# Designing a minibinder against an archaeal signal peptidase I

The target is signal peptidase I from a Candidatus Woesearchaeota archaeon, possibly just one domain of the protein. The binding site consists mostly of β-strands, with neighbouring loops and a little helix.

Target sequence: MKAPERASPGDHVQENQIHVYNDKVVLEVQGAKWASFTNTNSMDPYLDAEANSLEITPKSSNEIKTGDIISYYSGITGDLIVHRVVEKGTDENGTYFMVKGDNNPQRDPEKIRFDQVHGVLIGIIY

Starting minibinder, 86 residues: GEAYLPLNLNKKVLRALGLDRLKGFDVRFKVKRFSLVDDDDGGFTFTAVAVLDDDDDDDDDLDDIVFRITIVLDKDGNLKIVISPQ

Folding the sequences together gives this model.
């Protein structure tokens, strides 16, 4: 059995958003938001009720890559779910993502479309 | 207790911090001290003193590198992350 593949998140901060000074590096991001998680049992111990995330709102599906952690509204439950993208593909309806909670043995059953995506995580504080 | 701040840093940031020999995709900072202030205007300020942690083994040279990390998010969604070596 192979070890699980773990793709790295995409590069969500462009070069013109990175400012390098003599004594510090400054990253500037627009469209960011802070989110607290309250329903994250599938991501325990990674994301519990005390976990906080920094997210950006992606402008298109091109900004989301395998390995990213996204928050999305499930079409099945209506809940905001935070899981890792394990597959990005295209079908007759366009781009879709398959996601999986890191602690879950199986990926989520639904194809995620861009209009369901709330944000892409760029940092976690827990 | 221990806390981590995983950030996806590109090569430009890694070079500016003197970390360009790292090839990891998830750079994690082990947080030593922090404060989180809820701004009355709907923003947040997070300030931390953090140590770089890129694996389970802390024997390599990188666990001696200390950073100050400040994260400011204003009510309009403007995020500023400041990383400075100590």
């Amino acid at each position: 059995m192979k070890a699980p593949e773990r793709a790295s998140p995409g590069d969500h901060v462009q070069e013109n958003q990175i400012h390098v000074y003599n004594d510090k590096v400054v990253l500037e991001v627009q469209g960011a938001k802070w989110a607290s998680f309250t329903n994250t049992n599938s991501m325990d111990p990674y994301l519990d009720a005390e976990a906080n995330s920094l997210e950006i709102t992606p402008k298109s599906s091109n900004e989301i890559k395998t390995g990213d952690i996204i928050s999305y509204y499930s079409g099945i439950t209506g809940d905001l779910i935070v899981h890792r993208v394990v597959e990005k593909g295209t079908d007759e309806n366009g781009t879709y993502f398959m996601v999986k909670g890191d602690n879950n043995p199986q990926r989520d059953p639904e194809k995620i479309r861009f209009d369901q995506v709330h944000g892409v995580l760029i940092g976690i504080i827990y | 207790g221990e806390a981590y701040l995983p950030l996806n840093l590109n090569k430009k940031v890694l070079r500016a911090l003197g970390l360009d020999r790292l090839k990891g995709f998830d750079v994690r900072f082990k947080v030593k001290r922090f404060s989180l202030v809820d701004d009355d205007d709907g923003g947040f300020t997070f300030t931390a003193v953090a140590v770089l942690d890129d694996d389970d083994d802390d024997d390599d040279d990188l666990d001696d590198i200390v950073f100050r990390i400040t994260i400011v998010l204003d009510k309009d969604g403007n995020l500023k992350i400041v990383i400075s070596p100590q």

Every structure and binding outcome here comes from computer prediction, and none from measurement. Each step mutates the baseline, the best design so far. Mutations always belong to the binder, and target residues are labelled as such.

## Strand 5 and its neighbours

Step 1. K80, on binder strand 5, rests against target V26. What does K80Q do to affinity?

Prediction: It leaves affinity about the same. Glutamine keeps the V26 contact, although binder S84 loses target K24. The positive charge seems dispensable here.

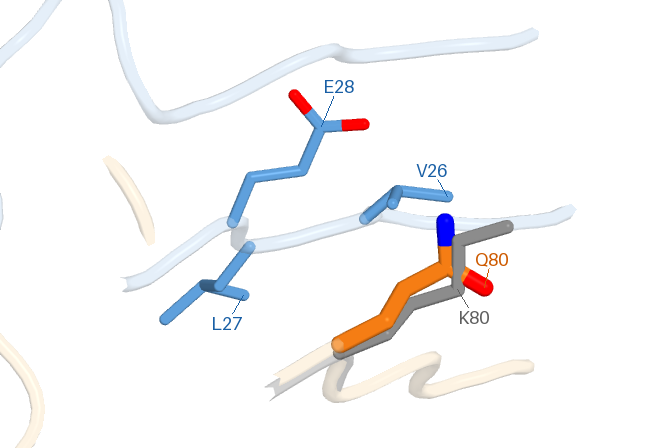
K80Q beside target V26, L27 and E28, with the old side chain gray, the new one orange and target residues blue. Here and below, any dashes link polar atoms that lie close in one sampled model; the text goes by what most predictions agree on, which may be fewer bonds.

Step 2. L79, also on strand 5, pairs its backbone with target V29 and nestles among target V29, A32 and L54. Is binding diminished in the L79I variant?

Prediction: Yes, and the binder no longer finds a reliable placement. Isoleucine is equally hydrophobic but branches next to the backbone, so this spot probably needs leucine's shape.

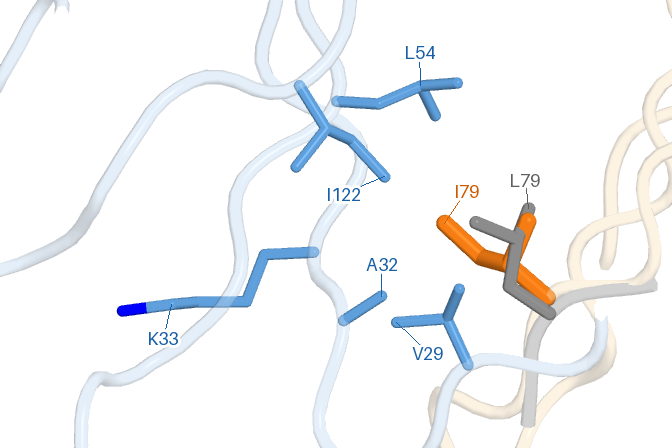
L79I with target V29, A32, K33, L54 and I122.

Step 3. On helix 1, K12 hydrogen-bonds to the backbone of target E15 and touches target E15 and I18, while A16 meets target V20. On strand 3, F46 lies against target I125. Is combining K12R, A16L and F46Y bad news for binding?

Prediction: No, the news is neutral. R12 only grazes target V20, L16 reaches target K24 and V25, and Y46 keeps target I125. The larger side chains seem to be accommodated together, though individual effects could cancel.

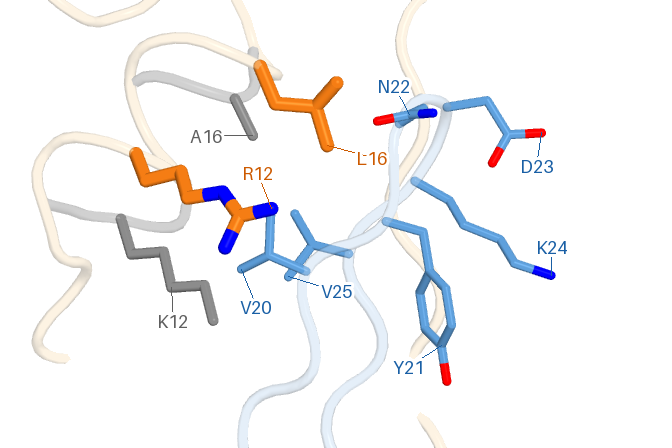
K12R and A16L near target V20, K24 and V25, with the old binder laid onto the new pose.

Step 4. Binder V13, on helix 1, sits against target I18, V25 and L27. After V13S, does the binder attach better than before?

Prediction: No, about as before. The small, polar serine retains only target V25, and the pose shifts. Binder strand 1 loses several contacts while binder N10 gains a hydrogen bond to target E15, which may partly compensate.

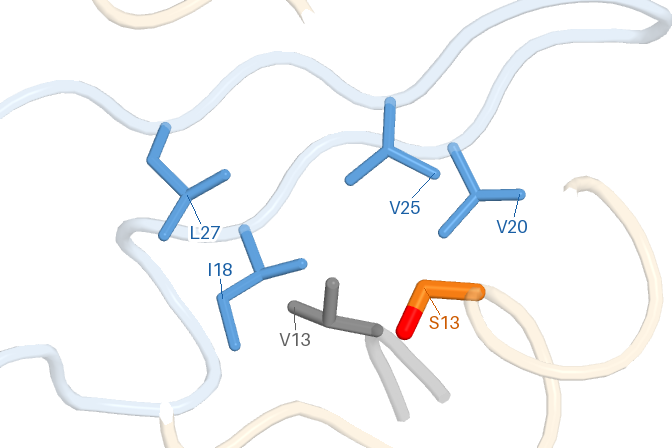
V13S with target I18, V20, V25 and L27.

Step 5. L73, on strand 4, covers target A32, K33 and W34. Would the L73V variant bind less well than the baseline?

Prediction: Yes, less well, and how it would dock becomes uncertain. Valine is shorter and probably cannot span this patch to reach the tryptophan.

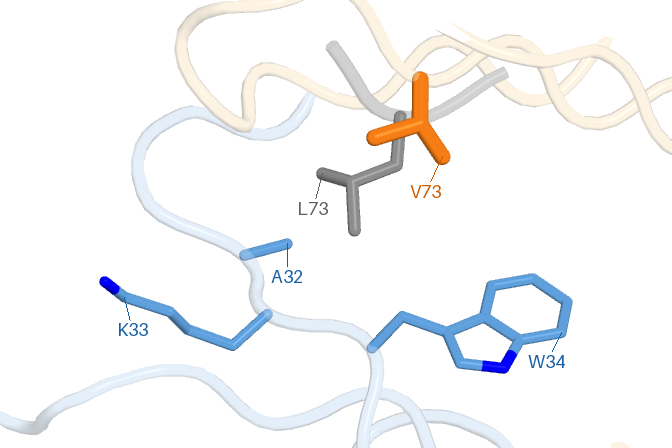
L73V with target A32, K33 and W34.

Step 6. I83, on strand 5, pairs its backbone with target V25. What is the likely consequence of I83Q for target engagement?

Prediction: Probably far weaker engagement, with no dependable pose. Glutamine could make the same backbone bond, so that contact does not explain the loss. A polar side chain may sit poorly beside hydrophobic target V25 and L27, or unsettle the binder's own strand.

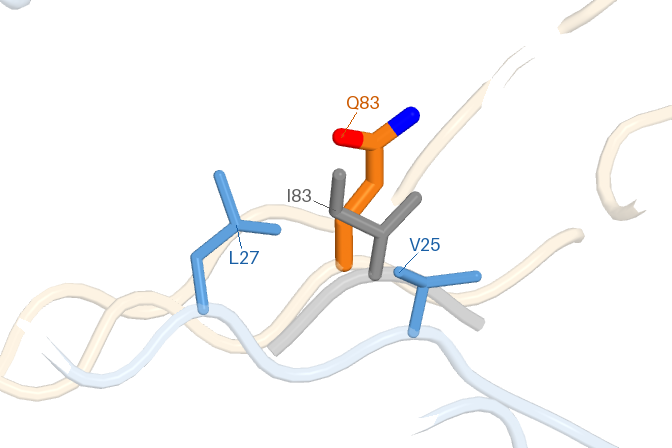
I83Q with target V25 and L27.

## Strand 1, helix 1 and a nearby loop

Step 7. A3, on strand 1, just brushes target Y126. How does A3V affect affinity?

Prediction: It raises affinity. V3 settles against target I125, and the strand realigns: binder E2 and Y4 form backbone hydrogen bonds with target Y126 and I124, respectively, while some earlier packing is lost. Valine's preference for β-strands plausibly encourages this pairing. A3V joins the baseline.

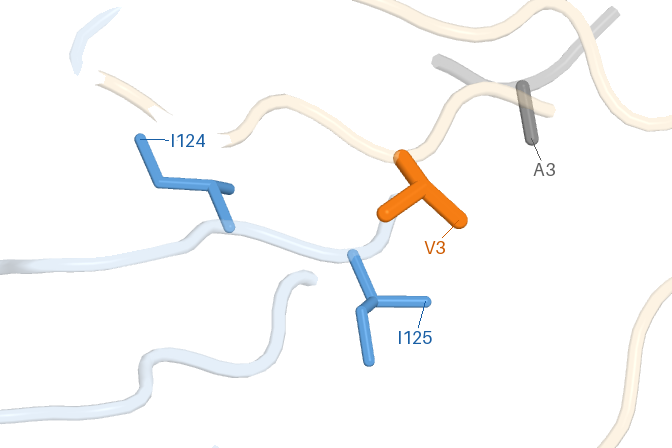
A3V near target I124 and I125, with the old binder laid onto the new pose.

Step 8. L17, on helix 1, touches target V25. Does L17I diminish binding?

Prediction: No, binding is essentially undiminished. Isoleucine keeps the V25 contact, though binder K12 loses target V20. Either hydrophobic shape appears to serve here, in contrast to binder position 79.

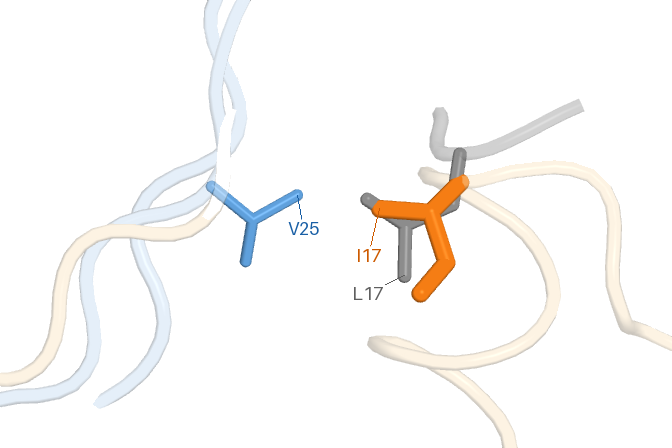
L17I with target V25.

Step 9. In the current baseline, binder V13 contacts target I18 and V25. Is V13N bad news for binding?

Prediction: No, it makes little difference. Asparagine touches target V20 instead, binder A16 loses that residue, and binder L7 picks up target L27. Since serine is also tolerated, position 13 seems not to require a hydrophobic side chain.

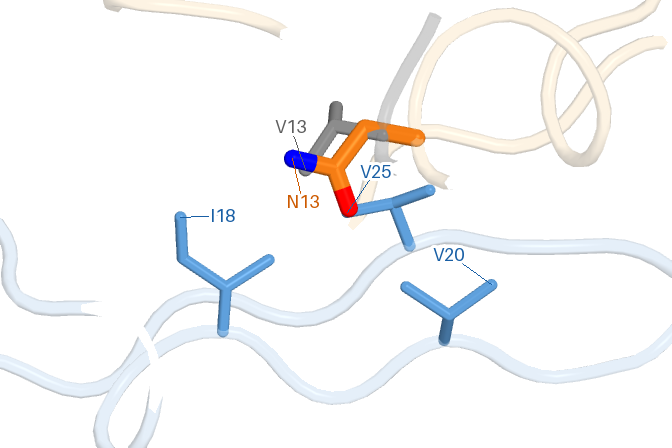
V13N with target I18, V20 and V25.

Step 10. F25, in a binder loop, leans on target S8. Does the binder attach better after F25Y?

Prediction: No, about as well as before. Tyrosine preserves the ring and the S8 contact. Strand 1 changes register, with binder Y4 pairing with target Y126 and binder P6 with target I124, but this brings no clear benefit.

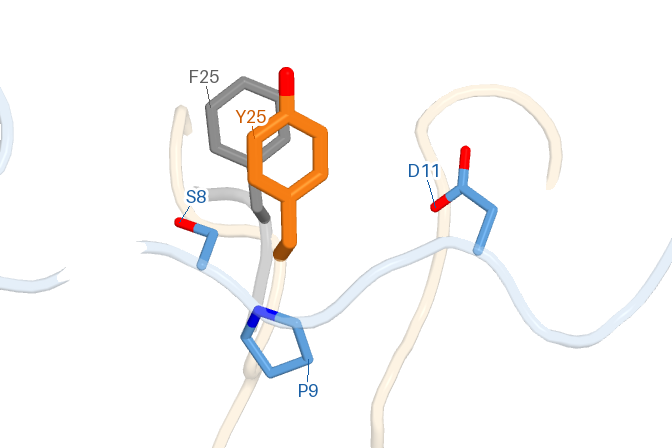
F25Y with target S8, P9 and D11.

## The strands on either side of the site

Step 11. V82, on strand 5, lies against target K24 and V26. Would the V82L variant bind less well than the baseline?

Prediction: No, it would bind better. Leucine contacts only target V26, but binder K80 gains a salt bridge with target E28, and binder S84 a hydrogen bond to the backbone of target D23. The longer side chain may seat the whole strand more favorably. V82L is carried forward.

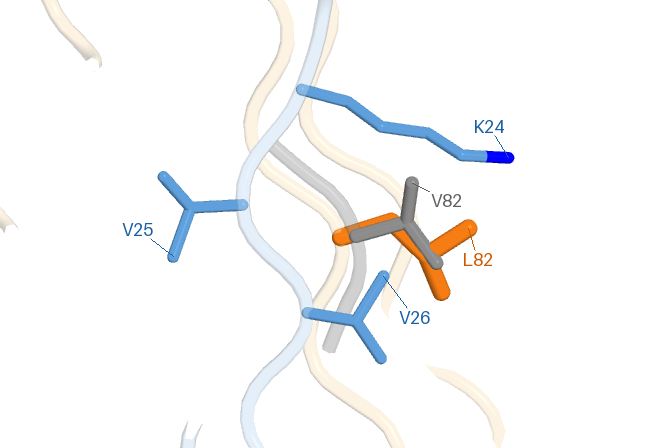
V82L with target K24, V25 and V26.

Step 12. V3, on strand 1, now only skims target I124. What should V3I do to target engagement?

Prediction: Probably no change. Isoleucine lightly touches target I124 and I125. Both side chains are β-branched and suit a strand, and the extra carbon apparently finds little to grip.

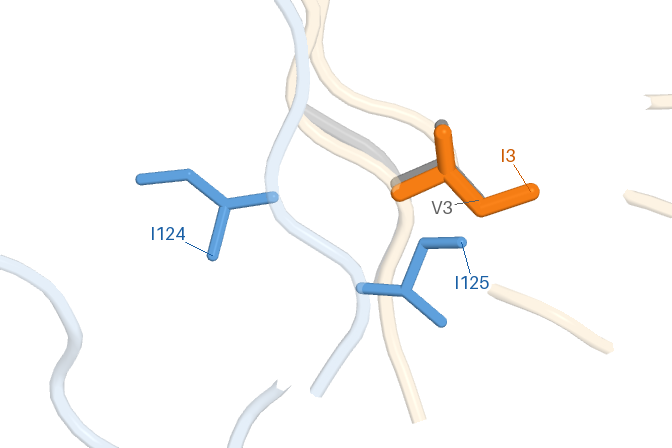
V3I with target I124 and I125.

Step 13. L7, on strand 1, contacts target V13 and I122. What does L7I do to affinity?

Prediction: It leaves affinity roughly unchanged. Isoleucine touches the same residues, suggesting that this hydrophobic spot accepts either branching pattern.

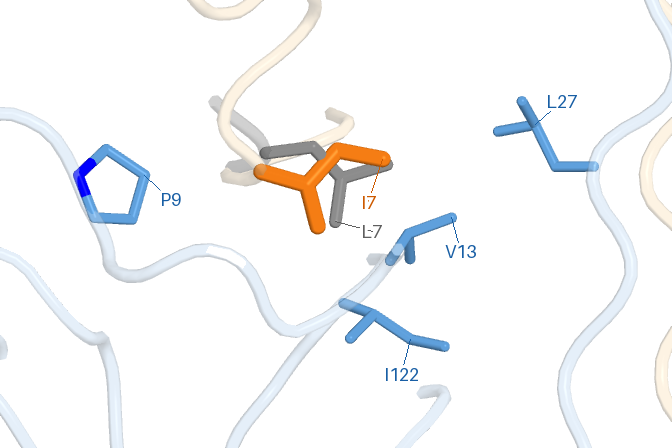
L7I with target P9, V13, L27 and I122.

Step 14. P6, on strand 1, rests on target I69, I122 and G123. Is binding diminished with P6S?

Prediction: No, it is enhanced. Serine pairs its backbone with target I124 and hydrogen-bonds to target Y126. Binder Y4 moves its pairing to target Y126, replacing binder E2, and binder N8 bonds to the backbone of target G10.

A similar register appears with F25Y to no predicted advantage, so the shift alone is an unlikely explanation. Serine supplies a backbone NH and a hydroxyl that proline lacks, which may make the pairing more secure. P6S enters the baseline.

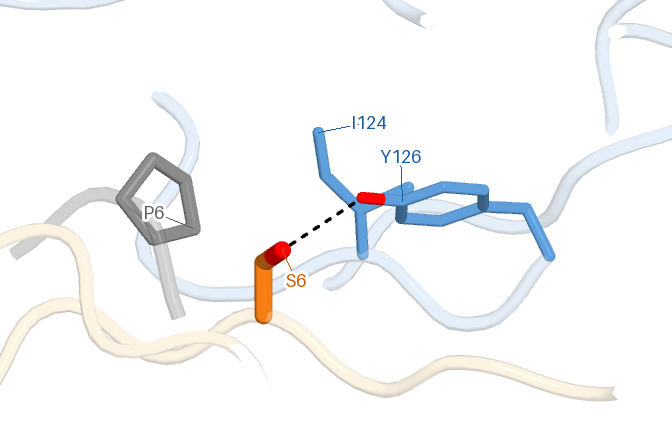
P6S near target I124 and Y126, with the old binder laid onto the new pose.

## The rim and the sheet face

Step 15. P85, at the end of strand 5, makes only glancing contact with target D23. Is P85R bad news for binding?

Prediction: No, it is neutral. Arginine also just grazes D23, forming no salt bridge despite the opposite charges. Elsewhere, binder F25 gains target P9, and binder K12 loses its salt bridge with target E15.

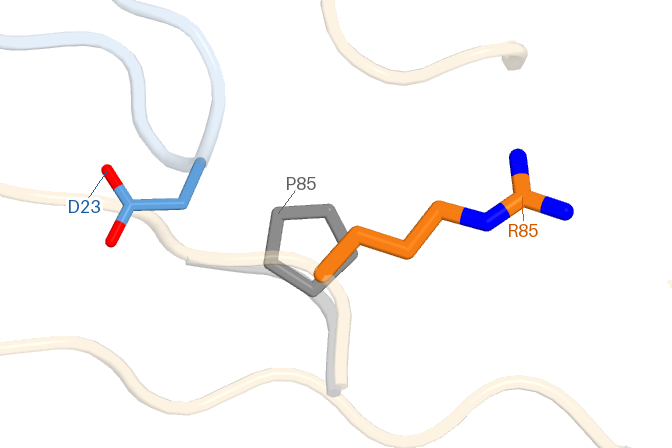
P85R with target D23.

Step 16. K23, in a binder loop, has no lasting contact with the target. Does the binder attach better after K23R?

Prediction: No, much as before. Arginine finds no stable partner either, as might be expected of a like-for-like swap at the periphery. The salt bridge between binder K80 and target E28 reappears, suggesting that it comes and goes.

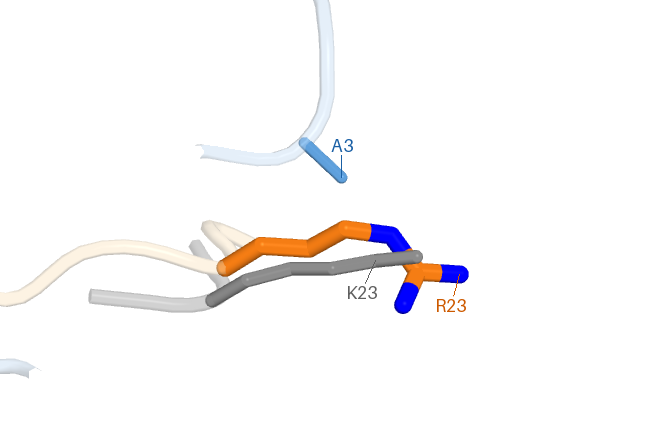
K23R with target A3.

Step 17. K80, on strand 5, now lies along target V26 and E28. Would the K80L variant bind less well than the baseline?

Prediction: No, about as well. Leucine keeps both contacts without any charge. Together with K80Q, this suggests that a salt bridge from this position is optional.

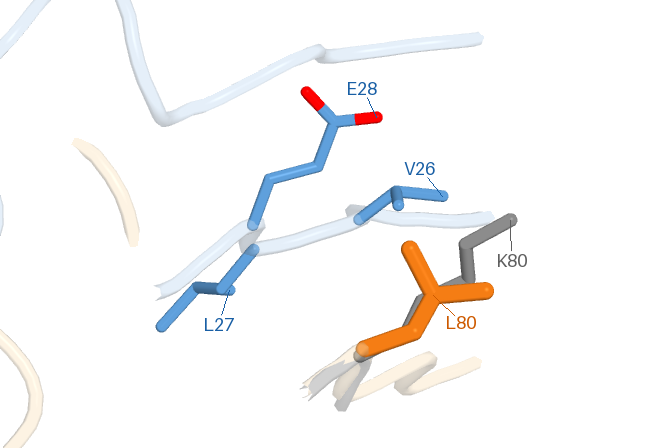
K80L with target V26, L27 and E28.

Step 18. D26, on strand 2, touches target P9 and forms a salt bridge with target R84. F44, on strand 3, contacts target W34 and L54, and K80 contacts target V26 and E28. How should D26E, F44K and K80R together affect engagement?

Prediction: Probably stronger engagement. E26 preserves the aspartate's contacts, K44 keeps target W34 but loses target L54, and R80 only skims target V26, L27 and E28. Binder F46 gains target W34, and binder N8 trades its hydrogen bond to the backbone of target G10 for one to target L121. Binder S6 loses its bond to target Y126.

These contacts offer no clear explanation, and no single mutation can take the credit. All three are kept.

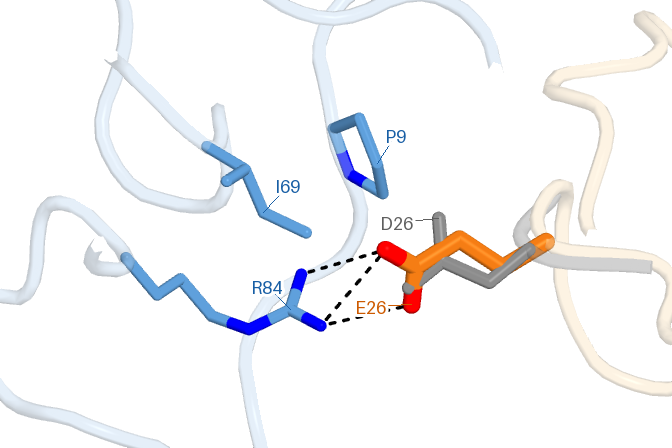
D26E with target P9, I69 and R84.

## The whole interface

The best design carries A3V, P6S, D26E, F44K, K80R and V82L. It is predicted to bind far better than the starting design, with a confidently modelled interface.

Final sequence: GEVYLSLNLNKKVLRALGLDRLKGFEVRFKVKRFSLVDDDDGGKTFTAVAVLDDDDDDDDDLDDIVFRITIVLDKDGNLRILISPQ

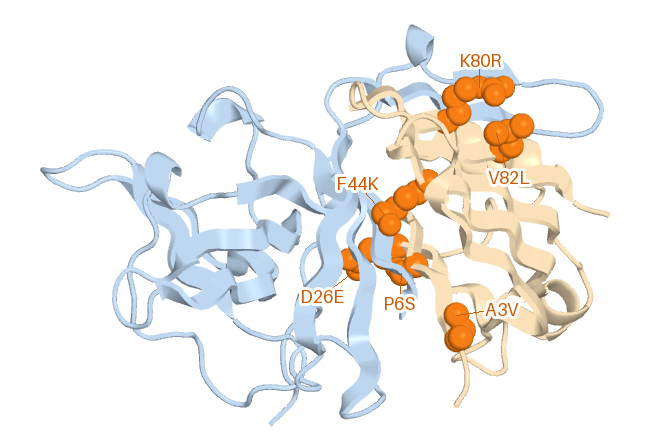
The final complex, with the target pale blue, the binder pale orange and side chains that differ from the start shown as orange spheres.

What does this target want from a binder? The predictions favor backbone pairing on both sides of the site. Binder G77, L79, I81 and I83 pair along the target stretch from V25 to A32, while binder Y4, S6 and N8 pair with target Y126, I124 and I122. On strand 1, the preferred residues are valine or isoleucine at position 3 and serine over proline at 6.

The predictions also favor particular hydrophobic side chains on the binder: leucine at 73 over target A32 to W34, leucine at 79 against target V29 and A32, leucine at 82 on target V26, and isoleucine at 83. Shortening 73 to valine, changing 79 to isoleucine and, above all, putting polar glutamine at 83 are the changes to avoid.

An acidic residue at binder position 26 maintains the modelled salt bridge with target R84, though its necessity is untested. Binder positions 7, 17, 23 and 25 accept conservative swaps, and 13, 80 and 85 tolerate broader changes, making them the likeliest places to vary chemistry at little predicted cost.